Interviewer: The target is a globin from a Halobacteriovoraceae bacterium.

Target sequence: MKEALKRLFKPKKPVNLYLMLGEEQGIKKLVNDFYTQMENDPKARECLLVHELDEGRVTQEAKDKLFYFLSGWLGGPNLFVQKFGHPMMRKRHLHVKITEVEKKQWLYCMQHALDKTKLKKSQKQQMLNSFTALAMRIQNH

Starting binder: MKLKEEEYKFTKKELDALDDFFEEKQIAAFKAGDKDLYNYTNSIKLATSIALQPEGPYSIEERAEVVRNFRRIRAEMEAENQ

Predicted complex (target, then binder):
Amino acid sequence: MKEALKRLFKPKKPVNLYLMLGEEQGIKKLVNDFYTQMENDPKARECLLVHELDEGRVTQEAKDKLFYFLSGWLGGPNLFVQKFGHPMMRKRHLHVKITEVEKKQWLYCMQHALDKTKLKKSQKQQMLNSFTALAMRIQNH
Amino acid sequence: MKLKEEEYKFTKKELDALDDFFEEKQIAAFKAGDKDLYNYTNSIKLATSIALQPEGPYSIEERAEVVRNFRRIRAEMEAENQ
Repeated sequence: MKEALKRLFKPKKPVNLYLMLGEEQGIKKLVNDFYTQMENDPKARECLLVHELDEGRVTQEAKDKLFYFLSGWLGGPNLFVQKFGHPMMRKRHLHVKITEVEKKQWLYCMQHALDKTKLKKSQKQQMLNSFTALAMRIQNH
Repeated sequence: MKLKEEEYKFTKKELDALDDFFEEKQIAAFKAGDKDLYNYTNSIKLATSIALQPEGPYSIEERAEVVRNFRRIRAEMEAENQ
């Protein structure tokens, strides 16, 4: 029911983050850059170790799932929903311990991936704010 | 007049409840096959998450309005369950 949602918050000017990032190709690039940073940077070691690894690298399945999720979450096609149903993101992460350390490292890698885009500084900050909100929901310790 | 922090920031328990509120709406829309409602819920969830961040585009007063609105909605939902 849209009525409760309208009572909660009426955004003045919604930003389509999916389009701003360059749609499917932009999100795929962001995800690849994000995981490349995580896989190669010792400053992200704890966050890397939360993942299932194949020869020290995050599995392609995990990278694809993040791409599917971010597509819908940022206002694009709901690819995760189409393939797997509603994401249940907090529930999916209950089996792993995710503390402030892993959250900070996750956001660190995302900032590096955003820095490789051609987004303006204000757009990068909007993207980082949205990712911070997501990471805060997933942190369970 | 200066707003107290509790007037424009949710507690952790309230953030969990807000997440449950959005989750419940999205699951219901998904089960109903209502793609428009699912996407609308997602857009409000994203916009609200941005609005609650200190570096966001919304004033302390606008953030406080979101906090008051959810507290009212939450109280109404609890009363309906009694």

Designer: Every structure and binding effect here is computed rather than measured.

Interviewer: Would K45R make this binder worse or better at binding the target?

Designer: Better, by prediction, so this mutant becomes the reference, the design we build on. In the binder's second helix, Lys45 lies against the target's Arg137, putting two positive charges together. Arg45 makes no steady target contact. It is still positive, so the gain may come from placing that charge away from Arg137.

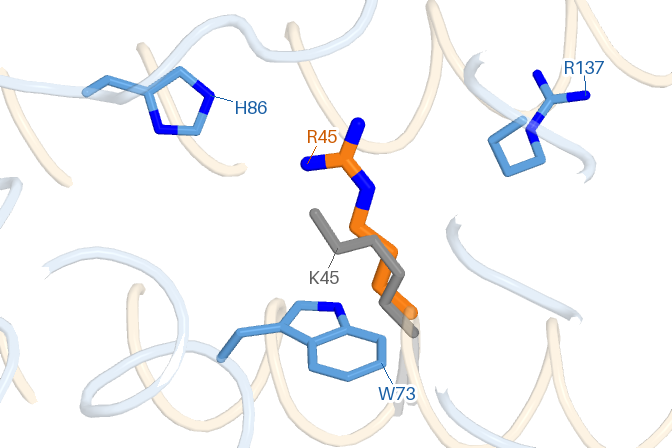
K45R, with the old side chain gray, the new one orange, and target Trp73, His86 and Arg137 blue. These views use one predicted model apiece and draw its polar contacts as dashes; only those that persist from model to model count as bonds in the text.

Interviewer: Would the P57K mutant bind better or worse than the reference?

Designer: Far worse, the prediction says. Pro57, in a binder loop, has no steady target contact, yet with lysine there the binder cannot be placed reliably. Contacts don't explain this; perhaps proline's rigid ring holds the loop in shape.

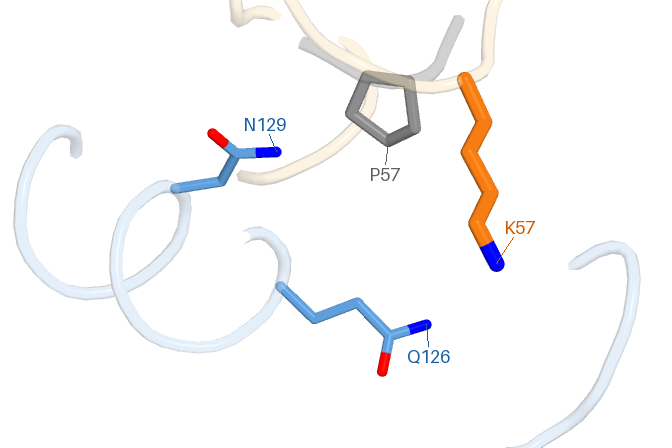
P57K, shown with target Gln126 and Asn129.

Interviewer: Following Y58L, how does the binder compare with the reference?

Designer: It is predicted to bind far worse. The binder's loop residue Tyr58 rests against target Phe9, while leucine finds no lasting partner. The binder shifts and loses contacts with target Met1, Ala4 and Leu8, suggesting that the aromatic pairing helps set its overall position.

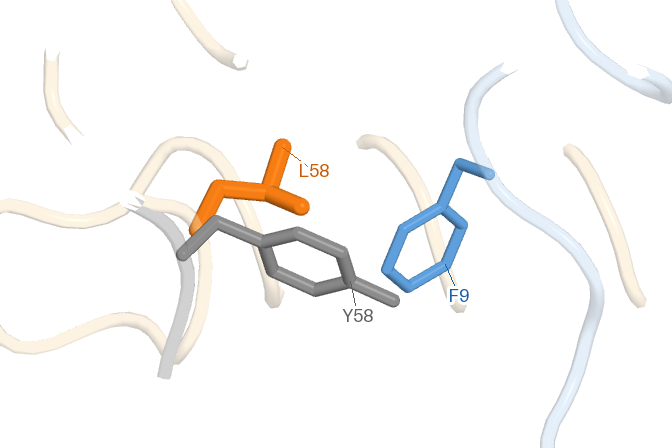
Y58L beside target Phe9, with the old binder laid onto the new pose.

Interviewer: Is the binder improved by I50S?

Designer: It appears not; predicted binding worsens sharply. Ile50, in the binder's second helix, has no steady contact in the reference, and serine only grazes target Asn129. The first helix rearranges its contacts, gaining some but losing others with target His86 and Met88. A small polar residue may support this helical arrangement less well.

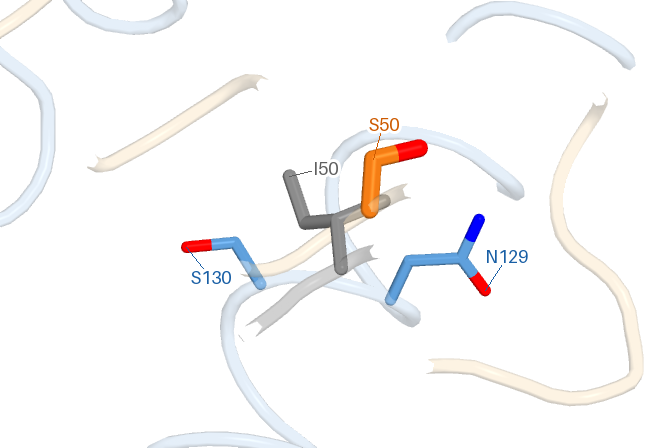
I50S, shown with target Asn129 and Ser130.

Interviewer: What verdict would you give L46E?

Designer: Unfavourable; computed binding falls a long way. Leu46, in the binder's second helix, sits against target Leu17. Glutamate keeps that contact and adds a hydrogen bond to target Ser130, but that probably cannot repay the cost of moving a charge out of water into a hydrophobic patch.

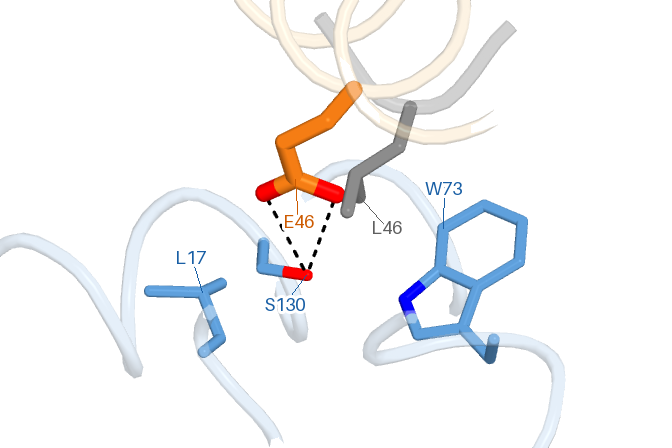
L46E, shown with target Leu17, Trp73 and Ser130.

Interviewer: Would K12T, Q26S and V66F together make binding worse or better?

Designer: Much worse, as modelled, with no dependable bound arrangement. In the reference, the binder's Lys12 lies near target Arg137, its Gln26 meets target His86, and its third-helix Val66 meets target Phe9. Phenylalanine might crowd Phe9 and serine might fall short of His86, but no replacement can be blamed alone.

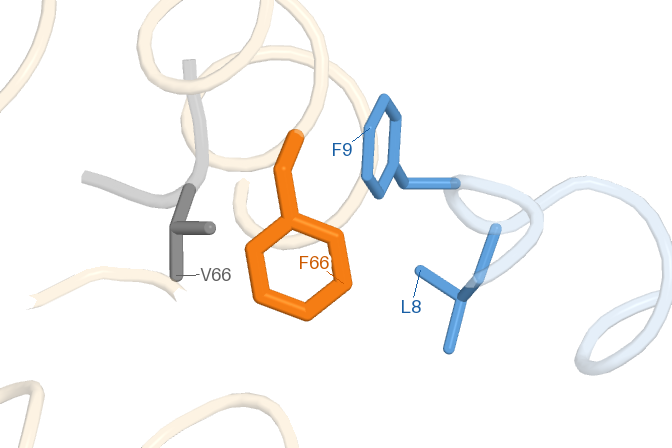
V66F, shown with target Leu8 and Phe9.

Interviewer: Would a mutant with L15I, T48I and N69P bind better or worse than the reference?

Designer: Far worse in the prediction, which leaves its placement uncertain. Binder Leu15 has no steady contact, and Thr48 just brushes target Leu8 and Phe9. Binder Asn69, however, hydrogen-bonds to the backbone of target Arg7 and Leu8. Proline cannot do that and may distort the third helix, though its effect isn't isolated here.

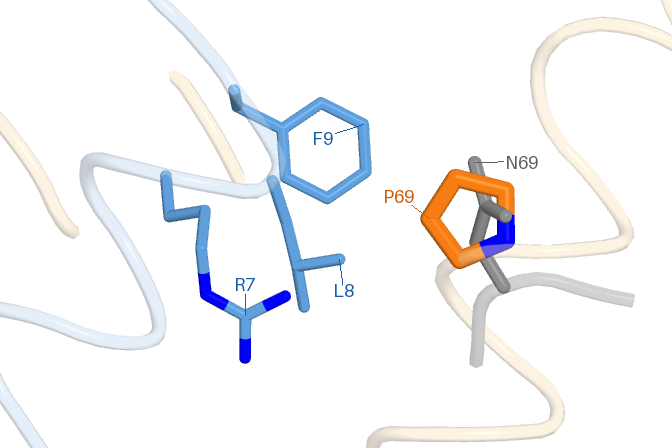
N69P, shown with target Arg7, Leu8 and Phe9.

Interviewer: After I44W, how does binding compare?

Designer: It is expected to be far weaker. Ile44, in the binder's second helix, fits against target Leu5 and Pro11. With tryptophan no convincing complex emerges, probably because the double ring is too large for that space.

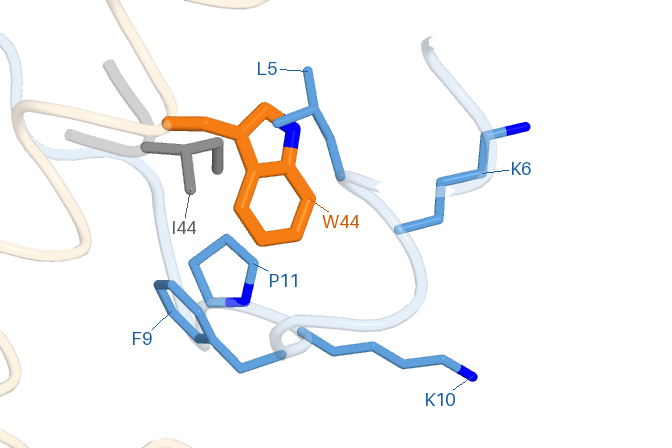
I44W, shown with target Leu5, Phe9 and Pro11.

Interviewer: Is the binder improved by K12Y, Y40W and I73W?

Designer: It appears not; modelled binding drops steeply, and no clear pose remains. Replacing binder Lys12 removes a like charge near target Arg137. But binder Tyr40 already lies against target Lys2 and Leu5, and binder Ile73 against target Arg7 and Leu8. Tryptophans could overcrowd this target helix, although the three effects can't be separated.

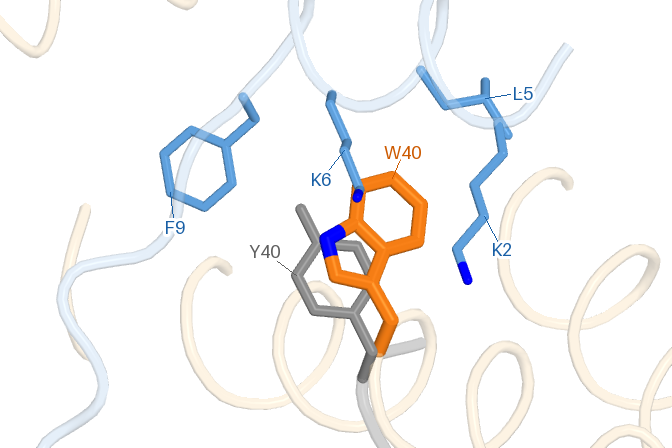
Y40W, shown with target Lys2, Leu5, Lys6 and Phe9.

Interviewer: What is your verdict on I50L?

Designer: Favourable; predicted binding goes up, and this mutant, which keeps K45R, becomes the reference. Where isoleucine lacks a steady partner, the binder's Leu50 reaches target Val15 and Leu17. Leucine branches farther from the backbone, which seems to suit this hydrophobic patch. Binder Gln53 also gains a hydrogen bond to target Asn129, and binder Tyr58 a contact with target Pro11.

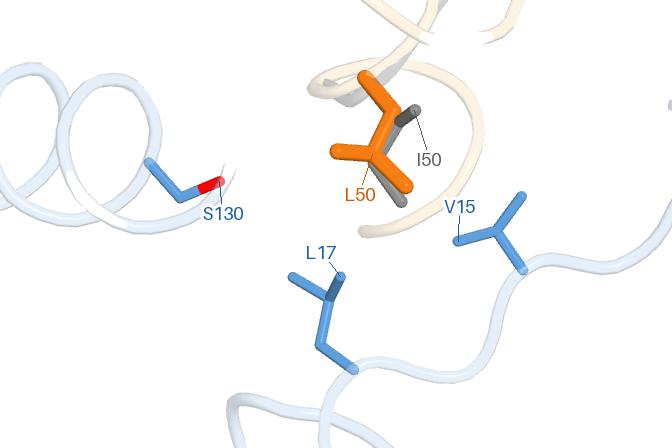
I50L with target Val15, Leu17 and Ser130, the old binder laid onto the new pose.

Interviewer: Would D19A make binding worse or better?

Designer: Neither, by prediction, so the reference stays. Asp19, in the binder's first helix, forms a salt bridge with target Arg137. Alanine still touches that arginine without the charge pairing, which suggests the bridge adds little overall.

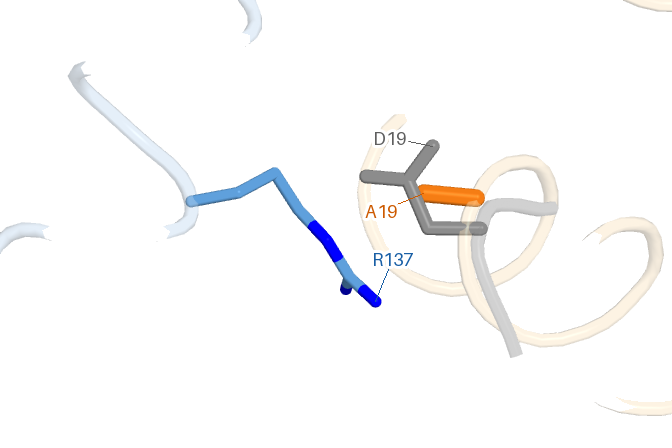
D19A, shown with target Arg137.

Interviewer: Would the A51R mutant bind better or worse than the reference?

Designer: Far worse, as computed. Ala51, in the binder's second helix, tucks against target Phe9, and with arginine the binder finds no reliable position. A long, charged side chain probably cannot fit where a methyl group meets that ring.

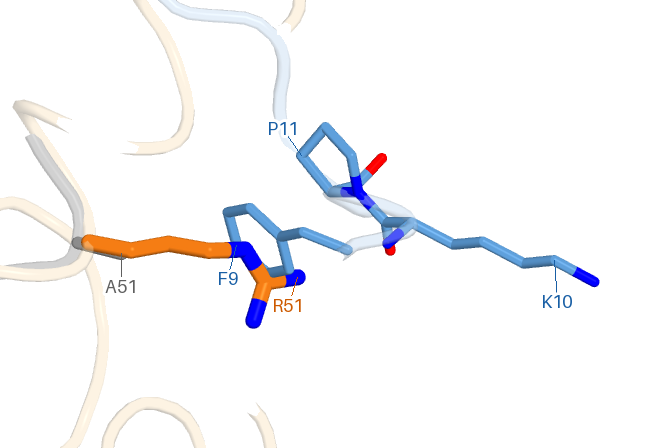
A51R with target Phe9, Lys10 and Pro11, the mutant laid onto the earlier design's pose.

Interviewer: Following A47Y, how does the binder compare?

Designer: It is predicted to bind far worse. The binder's Ala47, one helical turn from Ala51, nestles against target Phe9 and Pro11. Tyrosine leaves the complex unresolved, again suggesting that this face needs small residues to approach the target closely.

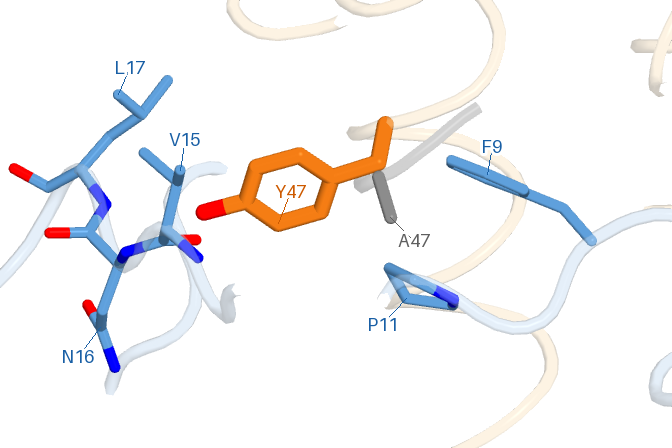
A47Y with target Phe9, Pro11, Val15 and Leu17, the mutant laid onto the earlier design's pose.

Interviewer: Is the binder improved by I27H?

Designer: It appears not; predicted binding is about the same, so Ile27 stays. At this first-helix position, both side chains lie against target His86 and Met88. A few contacts change elsewhere, but the site seems to tolerate a more polar residue.

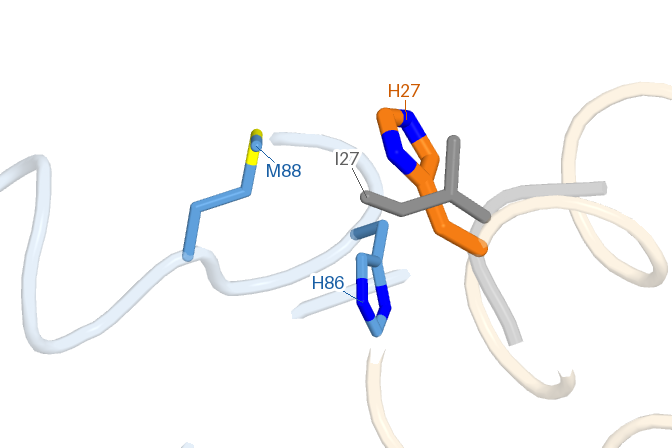
I27H, shown with target His86 and Met88.

Interviewer: What verdict would you give K25S, L46I and E55N together?

Designer: Favourable; computed binding rises, and all three enter the reference. Binder Ile46 keeps leucine's contact with target Leu17 and adds Leu74. In the first helix, Lys25 touches target Met1 and Leu5, whereas serine touches only Met1. In the loop, Glu55 skims target Gln125 and Gln126, and asparagine only Gln126. Other binder residues gain contacts with target Met1, Ala4 and Gln126. Fuller hydrophobic packing may be the reason, but no single replacement can take the credit.

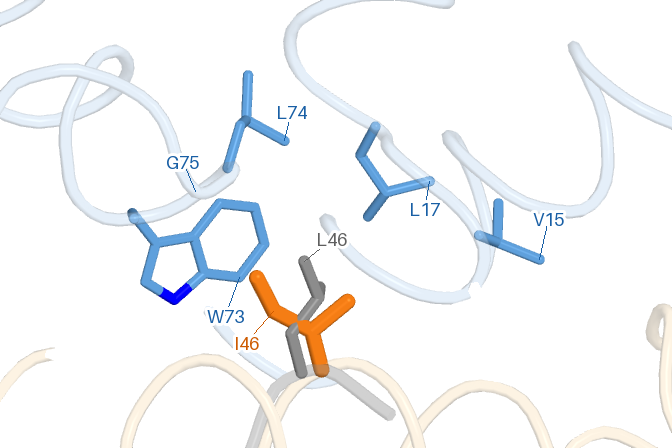
L46I, shown with target Val15, Leu17, Trp73 and Leu74.

Interviewer: Would N39D make the binder worse or better?

Designer: Neither, as modelled, and it isn't carried forward. Asn39, in the binder's second helix, hydrogen-bonds to target Asn78. The similarly shaped aspartate keeps a bond there, apparently with little consequence from its charge.

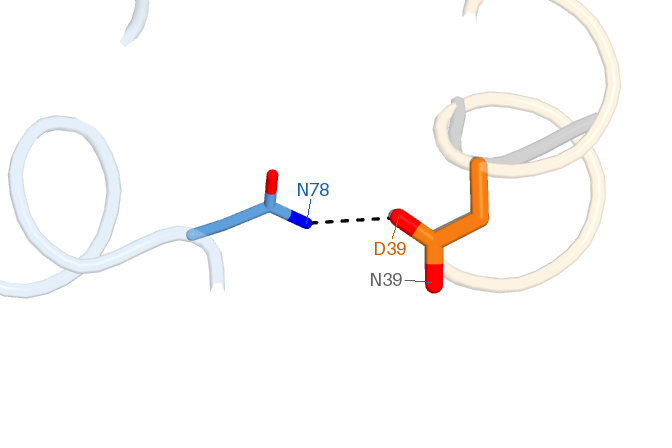
N39D, shown with target Asn78.

Interviewer: Would a mutant with R45F, L50W and P57N bind better or worse than the reference?

Designer: Far worse, by prediction, with no trustworthy pose. In the current reference, binder Arg45 lies against target Trp73 and hydrogen-bonds to its backbone. Binder Leu50 meets target Val15 and Leu17, and binder Pro57 meets target Val15 and Gln126. A lost hydrogen bond, an oversized tryptophan and a looser loop could each contribute.

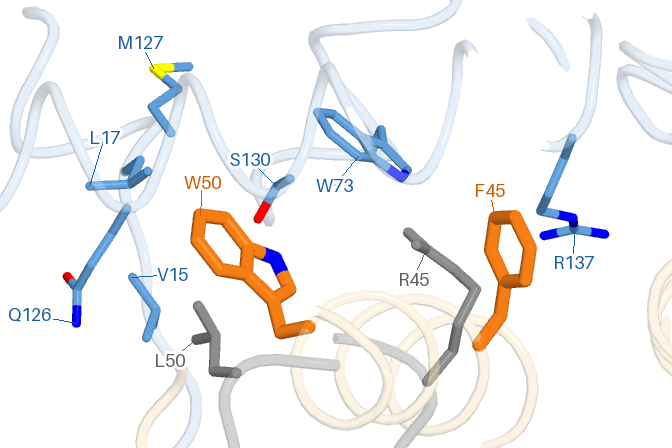
L50W and R45F, shown with target Val15, Leu17, Trp73 and Arg137.

Interviewer: Following Q26E, R45V and E65D, how does binding compare?

Designer: It is predicted to be far weaker. Binder Val45 touches target Arg137 but gives up arginine's contacts with target Trp73. Binder Glu26 stays against target His86, adding a hydrogen bond to it and a salt bridge to Arg137, while binder Asp65 loses a faint touch on target Leu8. Elsewhere, binder Glu23 loses its hydrogen bond to His86. The losses may outweigh the new bonds, though the replacements aren't tested separately.

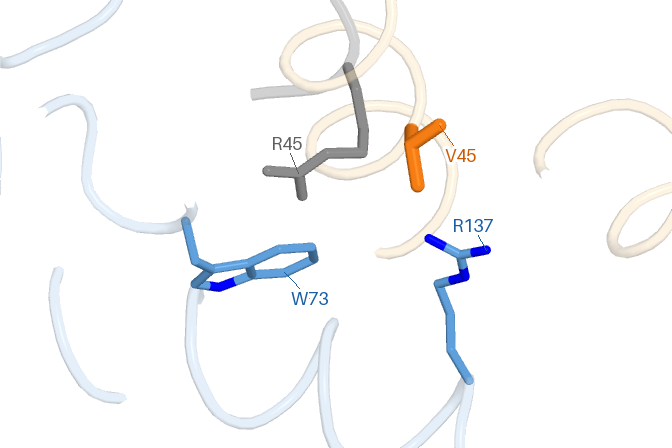
R45V, shown with target Trp73 and Arg137.

Interviewer: Which design comes out best overall?

Designer: The one carrying K25S, K45R, L46I, I50L and E55N. It is predicted to bind far better than the starting binder, with a confidently modelled interface.

Final binder: MKLKEEEYKFTKKELDALDDFFEESQIAAFKAGDKDLYNYTNSIRIATSLALQPNGPYSIEERAEVVRNFRRIRAEMEAENQ

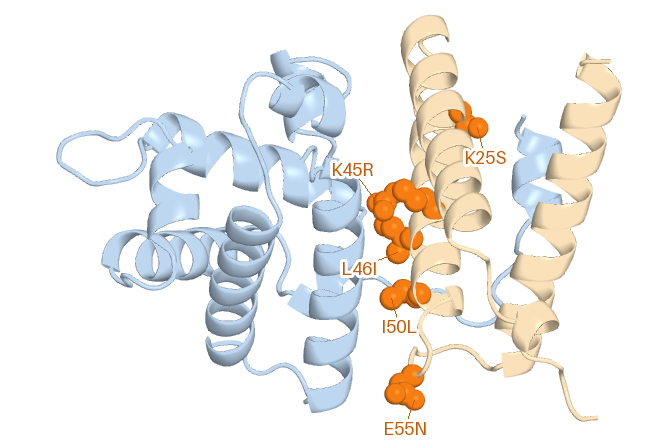
The whole final complex, with the target pale blue, the binder pale orange, and side chains that differ from the start as orange spheres.

Interviewer: What does this target want from a binder?

Designer: The predictions favor a closely fitted hydrophobic face. Target Leu5 and Leu8 are covered by the binder's Phe21, Phe22, Ile44, Phe70 and Ile73. Around target Phe9 and Pro11, the binder does best with small alanines at 47 and 51 and an aromatic Tyr58. The target's Val15, Leu17 and Leu74 suit medium aliphatic side chains, such as binder Leu50 and isoleucine or leucine at 46.

Around that face, they favor binder Arg45, which reaches the backbone of target Trp73, and Pro57 in the loop. The best design also keeps hydrogen bonds from its Asn69 to the target backbone, and from its Glu23 and Tyr38 to target His86, though their individual worth is untested. Binder positions 19, 27 and 39 each tolerate the replacement tried.

The predictions argue against bulky residues at binder positions 44, 47 and 51, a negative charge at 46, serine at 50, and giving up the loop's proline or tyrosine.